The target was a GNAT-family acetyltransferase from Brevibacillus, possibly a single domain of it: MDVITTDHWDEVLWREAEPIYYAAFPEHGRKSKAIIRNMFQKQLCQLHLAKSEGEFVAMAITGTVEASRAIIIDYFAVRADLRSKGIGSVFLERLKEWAKADGDYTILLIEVEAEDTRTNAERAKFWEKAGFHSTEYVHKYIWVPEPYRAMYYQLDPKPISTKGEHLFSFITRFHRESFSKREQ

The starting design was a 69-residue minibinder: MKEVYEALAKLMKYIIKNNFTNDEIVKMLDNALDEILAQLSSEADKEEAEEIVWQLKYYLTPAHFKRRL

Here is the predicted structure of the unmutated complex.
């Protein structure tokens, strides 16, 4: 599996990611192309494409927040016809390697729905099997009705705060910056 | 600030009843924020208004499906 990563807007790579992104995330559950392009212009994110046997099989969008030393996994998807074949686990291990490479980052973060349902537990199990840990803080957005919690994977062995509210603040700052009006 | 929240909740209900694109929704909410900020003098109130609006963009253009396996 080869992983291609870009931290600048690349229309060619975006066109390869787009079918996987649109198939995985319903229109009402994803950031628009225009928002994502603006996130690149603000230097907030990276696009990762997994290629296997000449085909793109998975995509991810990661985000960063100034001074946090955290990487947020905003979107992570395997091509729909290739799911349940271990591609997601291999791709996530490659993302961990990428995140460690510079030594600049200390932690990988995701948010998951905190409501105690079978579906939410199954989604969290993938991340837990990959070495992510749940946190105790349950975040409530102003408008979004679902409660969320952070899950994390520590990149740096040095002790850092893993308090759920602290970690979730990086996630909300990332979203705030992603949706902020573009300024010159 | 309760008044700001209530005004934005009315705008939200209008948006939900119609078939706007995500880009149209973001533009409508950015315009509403500009009008609200022009009427506020406190930096704390301006920051709160920004918090209310970005979270409304997040809700109306949902981004919380994080992975598909």

The binder's first and third helices met the target loop around Trp143, and the third also lay along the target helix bearing His175 and Phe179. The binder's second helix reached target Ser32 and Lys181, while its C-terminal tail ran past target Gly29 towards Phe76 and Glu111. All structures and binding effects described here were computed, and none was measured.

## Variant 1: positions 66 and 67

Together, p.Lys66Arg and p.Arg67Leu appeared inconsequential for predicted binding. In the tail, Arg66 kept the lysine's salt bridge to target Glu111 and added one to Asp74, but approached the like-charged Lys31. Leu67 extended the old contact with target Trp127 to Phe76 and Phe126. These additions brought no net advantage, and the starting design remained the incumbent, the best so far.

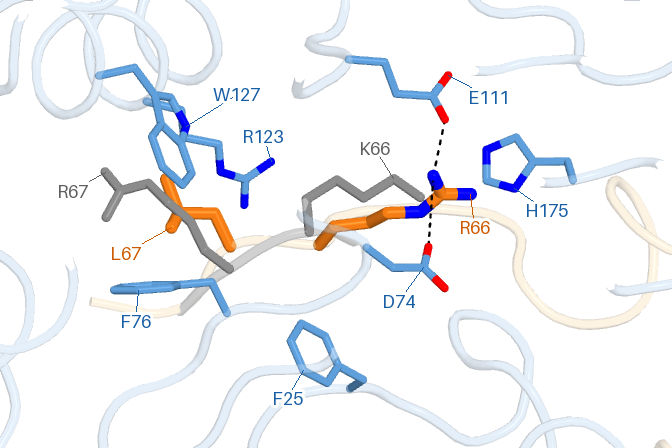
The p.Lys66Arg and p.Arg67Leu mutations near target Asp74, Phe76, Glu111 and Trp127, with old side chains gray, new ones orange and target residues blue. Dashes in these pictures mark polar contacts in a single prediction; only those that persist from model to model count as bonds in the text.

## Variant 2: positions 52 and 66

The variant combining p.Ile52Met and p.Lys66Arg was judged beneficial to predicted binding. In the third helix, Met52 preserved a backbone hydrogen bond to target Trp143 but lost the isoleucine's packing there. Arg66 again paired with target Asp74 and Glu111, as suits its broad, positively charged head. Neither mutation was tested alone, so the credit could not be divided, and both were carried forward.

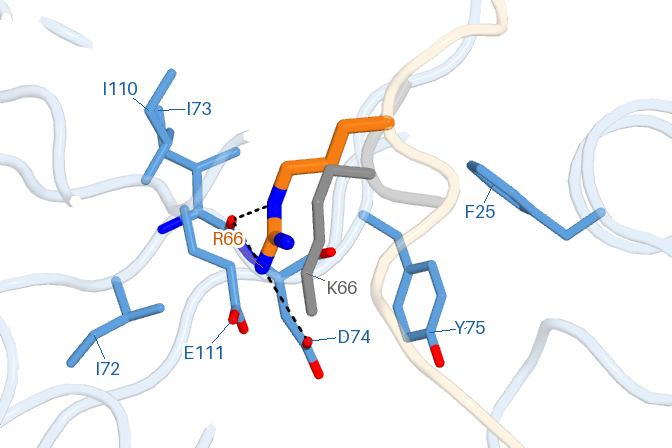
The p.Lys66Arg mutation near target Asp74, Tyr75 and Glu111.

## Variant 3: position 25

Predicted binding after p.Ile25Glu was greatly reduced. Ile25, in the second helix, had no persistent target contact, yet the mutant could not be placed reliably on the target. A charge here may have disturbed the binder's own hydrophobic packing. The mutation was discarded.

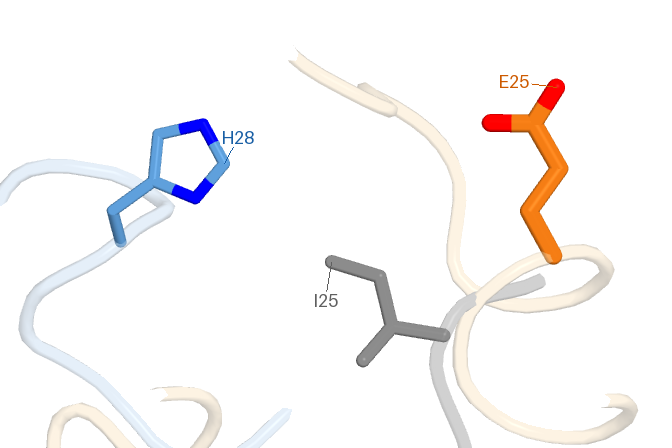
The p.Ile25Glu mutation near target His28, with the variant overlaid on the earlier design's pose.

## Variant 4: position 62

Relative to the incumbent, p.Pro62Val made the predicted interaction much stronger. Near the end of the third helix, proline had lain against target His28 and Gly29, whereas valine met Lys31 and Phe179. Binder Phe20 and Asn22 gained hydrogen bonds to target His28 and Glu27, respectively, although Arg66 lost target Asp74. Removing proline's backbone constraint plausibly let this region settle differently. The variant became the incumbent.

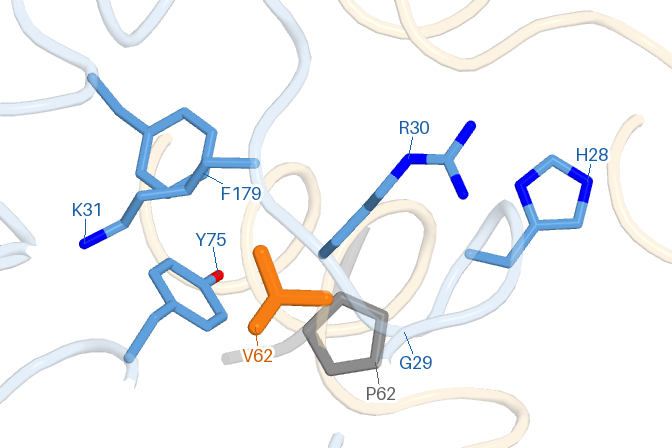
The p.Pro62Val mutation near target His28, Gly29, Lys31 and Phe179.

## Variant 5: position 55

With p.Gln55Leu, predicted affinity worsened sharply. The third-helix glutamine had hydrogen-bonded to the backbone of target Ile142. Leucine touched Ile142 and Trp143 but could not form that bond, and binder Leu8 and Met52 lost their contacts with Trp143. The amide probably held this target loop in register, and Gln55 was retained.

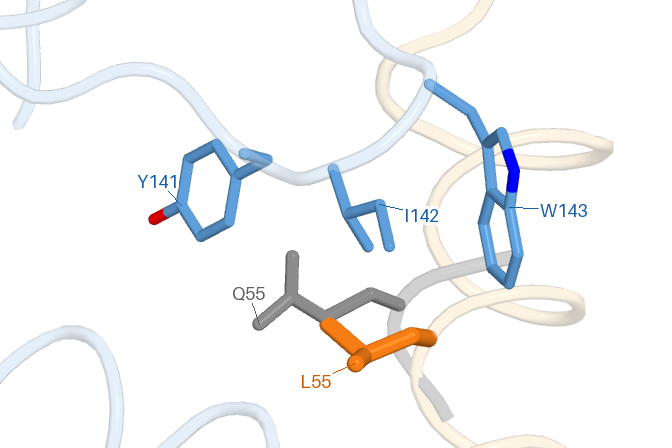
The p.Gln55Leu mutation near target Tyr141, Ile142 and Trp143.

## Variant 6: position 65

Introducing p.Phe65Gln left the binder predicted to bind much like the incumbent, which stood. This tail residue kept its packing and backbone hydrogen bond with target His28 and also reached Pro26, suggesting that an aromatic ring was dispensable.

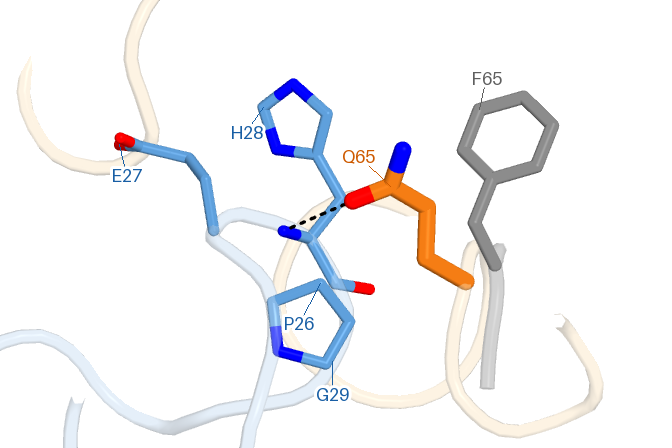
The p.Phe65Gln mutation near target Pro26 and His28.

## Variant 7: position 64

The p.His64Leu mutation appeared beneficial to predicted binding. Just beyond the third helix, leucine preserved the histidine's backbone hydrogen bond with target His28 and added packing against that residue. Nonpolar cover for the ring may explain the gain, and Leu64 was carried forward.

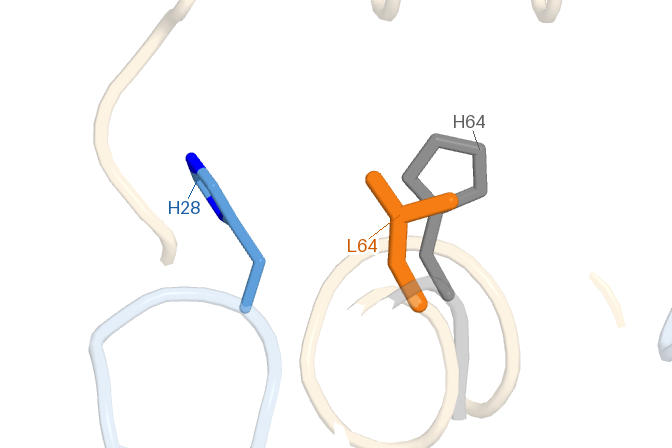
The p.His64Leu mutation beside target His28.

## Variant 8: positions 19 and 65

The pairing of p.Asn19Tyr and p.Phe65Lys was judged highly detrimental to predicted binding. Loop residue Asn19 had only grazed target His28, and tyrosine made no lasting contact, while Lys65 kept the interactions with His28. Further away, binder Leu8, Ala9 and Met12 all lost target Trp143. A displaced first helix may have been responsible, but neither mutation was isolated, and both were dropped.

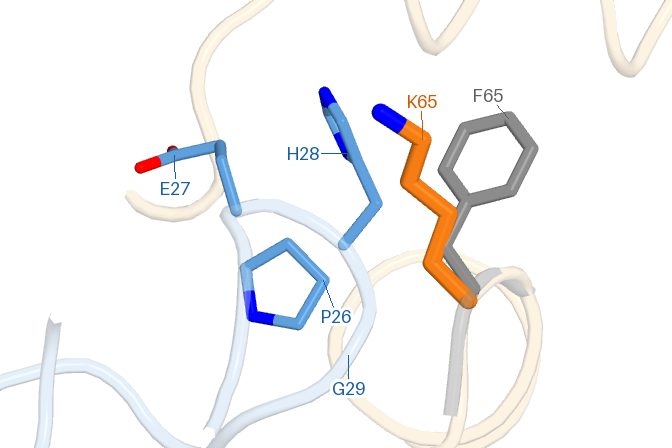
The p.Phe65Lys mutation near target Pro26 and His28.

## Variant 9: positions 56 and 59

After p.Leu56Val and p.Tyr59Met, predicted binding was greatly reduced. Both third-helix positions still touched target Trp143, but methionine lacked the tyrosine's contact with Pro145. Aromatic rings pack well against proline, and valine is shorter and less helix-favoring than leucine, so either mutation could have contributed. Neither was kept.

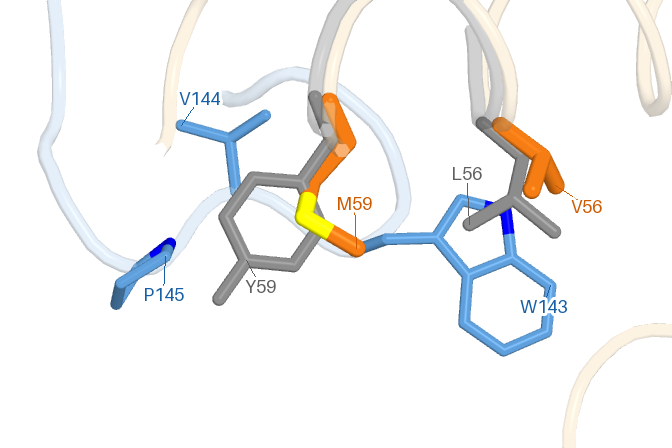
The p.Leu56Val and p.Tyr59Met mutations near target Trp143, Val144 and Pro145.

## Variant 10: position 5

Compared with the incumbent, p.Tyr5Val made the predicted interaction neither stronger nor weaker. The smaller first-helix residue only brushed target Trp143, where tyrosine had packed, and binder Ala9 also lost that contact. This edge of the patch seemed to contribute little. Tyr5 stayed.

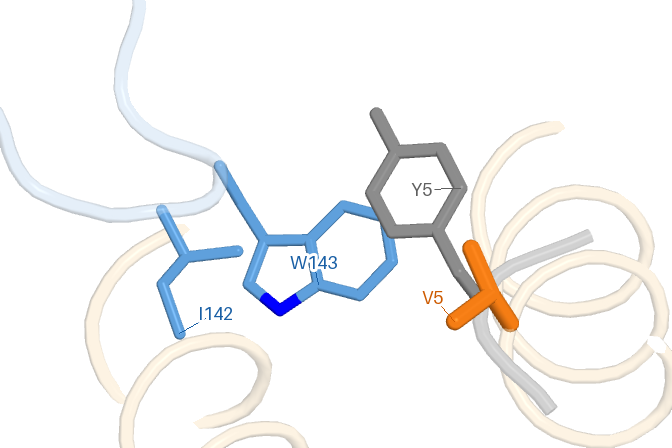
The p.Tyr5Val mutation near target Ile142 and Trp143.

## Variant 11: position 60

With p.Leu60Ala, predicted affinity worsened. Both versions of this third-helix residue had only marginal contact with target His28, but binder Asn22 lost its hydrogen bond to the His28 backbone. Leucine may have supported the interface from within the binder, and it was retained.

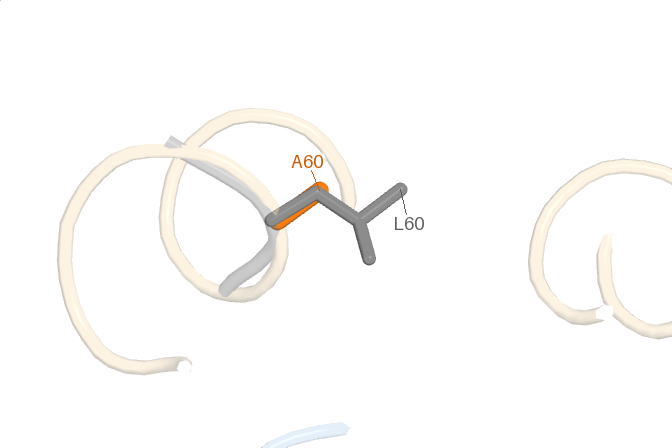
The p.Leu60Ala mutation, with no target residue close enough to be drawn.

## Variant 12: positions 23 and 26

Introducing p.Asp23Leu and p.Val26Trp gave a predicted weaker binder. In the second helix, Leu23 forfeited the aspartate's hydrogen bond to target Ser32, while Trp26 kept the contact with Ile35 and reached Phe179. Binder Phe20 and Asn22 lost their backbone bonds to target His28 and Glu27. Either the missing polar group or the added bulk could have shifted the helix, and the pair was rejected.

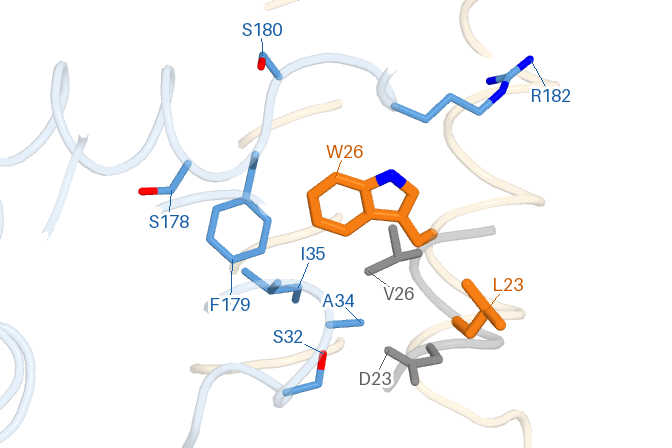
The p.Asp23Leu and p.Val26Trp mutations near target Ser32, Ile35 and Phe179.

## Variant 13: positions 62 and 65

Together, p.Val62Pro and p.Phe65Gly appeared highly detrimental to predicted binding. The restored proline still touched target Lys31 and Phe179, but the backbone bonds that binder Phe20 and Asn22 had gained with valine disappeared. Gly65 lost hold of target His28. The result agreed with variant 4, although glycine's flexibility may also have contributed. The incumbent stood.

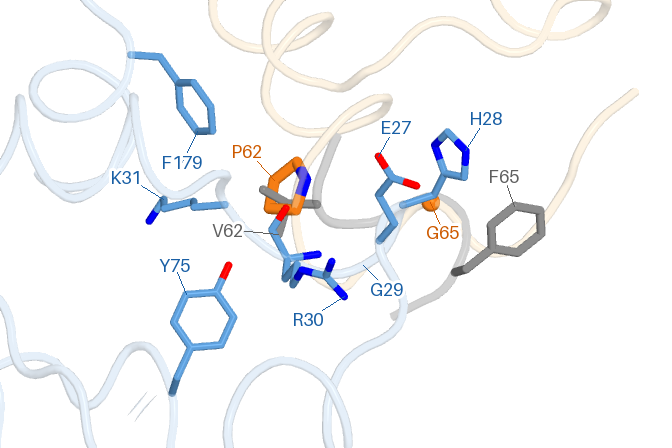
The p.Val62Pro and p.Phe65Gly mutations near target His28, Lys31 and Phe179.

## Variant 14: position 67

The p.Arg67Glu variant was judged equivalent to the incumbent in predicted binding. Arginine had rested against target Phe25, whereas glutamate found no stable partner. Tolerance of a charge reversal suggested that this tail position mattered little. Arg67 remained.

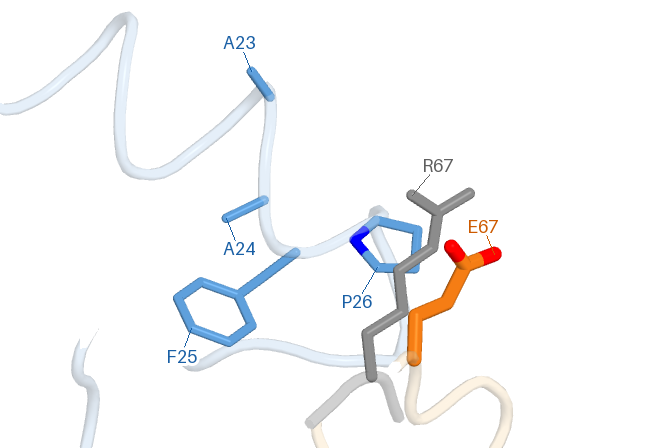
The p.Arg67Glu mutation near target Ala24 and Phe25.

## Variant 15: position 65

Predicted binding after p.Phe65Val was essentially unchanged. Like glutamine, valine kept the backbone bond and packing with target His28 and added Pro26, so a large side chain seemed unnecessary. The mutation was not adopted.

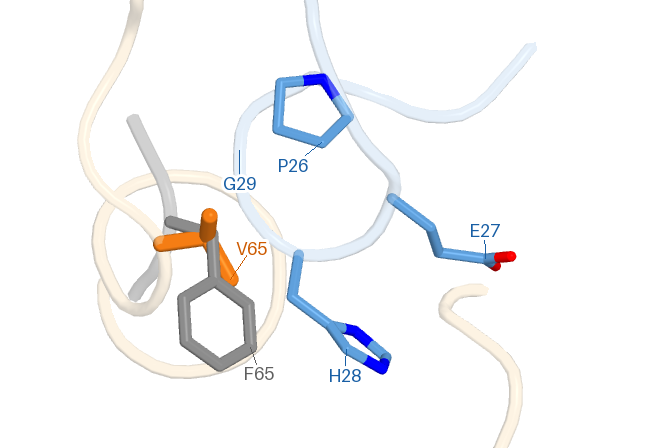
The p.Phe65Val mutation near target Pro26 and His28.

## Variant 16: position 65

Relative to the incumbent, p.Phe65Arg left the predicted interaction about as strong, and Phe65 stayed. Arginine reproduced the phenylalanine's contacts with target His28. Positive charge was thus tolerated, which cast suspicion on Tyr19 in variant 8 without establishing its role.

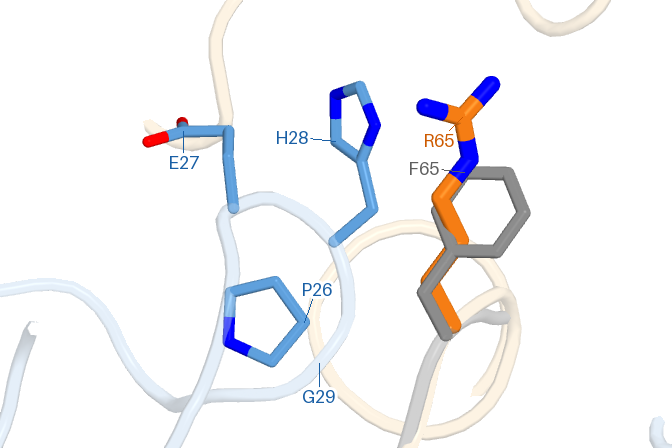
The p.Phe65Arg mutation near target Pro26 and His28.

## Variant 17: position 69

With p.Leu69Met, predicted affinity was maintained. The terminal residue exchanged contact with target Phe126 for packing against Phe76 and a backbone hydrogen bond to Trp127. Either hydrophobic side chain apparently suited this aromatic region, and Leu69 was kept.

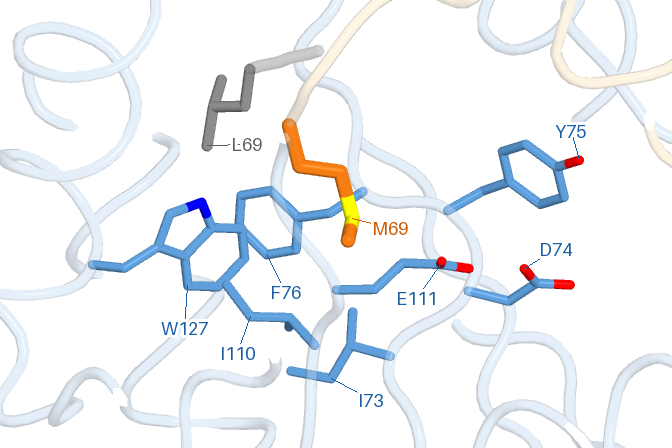
The p.Leu69Met mutation near target Phe76 and Trp127.

## The final design and the target's preferences

The best design carried p.Ile52Met, p.Pro62Val, p.His64Leu and p.Lys66Arg. It had a confidently modelled interface and was predicted to bind far better than the start: MKEVYEALAKLMKYIIKNNFTNDEIVKMLDNALDEILAQLSSEADKEEAEEMVWQLKYYLTVALFRRRL

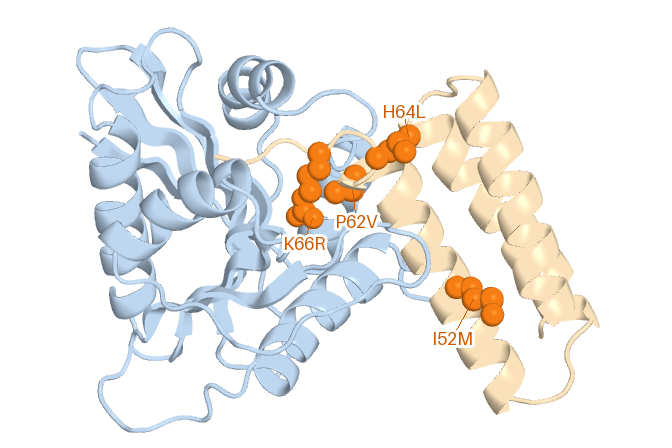
The final complex, with the target pale blue, the binder pale orange and side chains differing from the start shown as orange spheres.

The predictions favored a largely hydrophobic surface around target Trp143, formed by binder Leu8, Met12, Leu56 and Tyr59, with Gln55 supplying a hydrogen bond to the target's Ile142 backbone. Aromatic Trp54 and Tyr58 of the binder lay against the target's His175 helix, although neither was varied.

Around target Glu27 to Lys31, the predictions favored valine over proline at binder position 62 and leucine over histidine at 64, accompanied by backbone bonds from binder Phe20 and Asn22. A basic residue at 66 complemented target Glu111. Binder positions 5, 65, 67 and 69 tolerated the single substitutions tried.

The predictions disfavored replacing the amide at binder position 55 with leucine, placing an acid at 25 or trimming Leu60, although the latter two positions scarcely met the target. The paired mutations at 19 and 65, 23 and 26, 56 and 59, and 62 and 65 were also disfavored, with individual responsibility unresolved.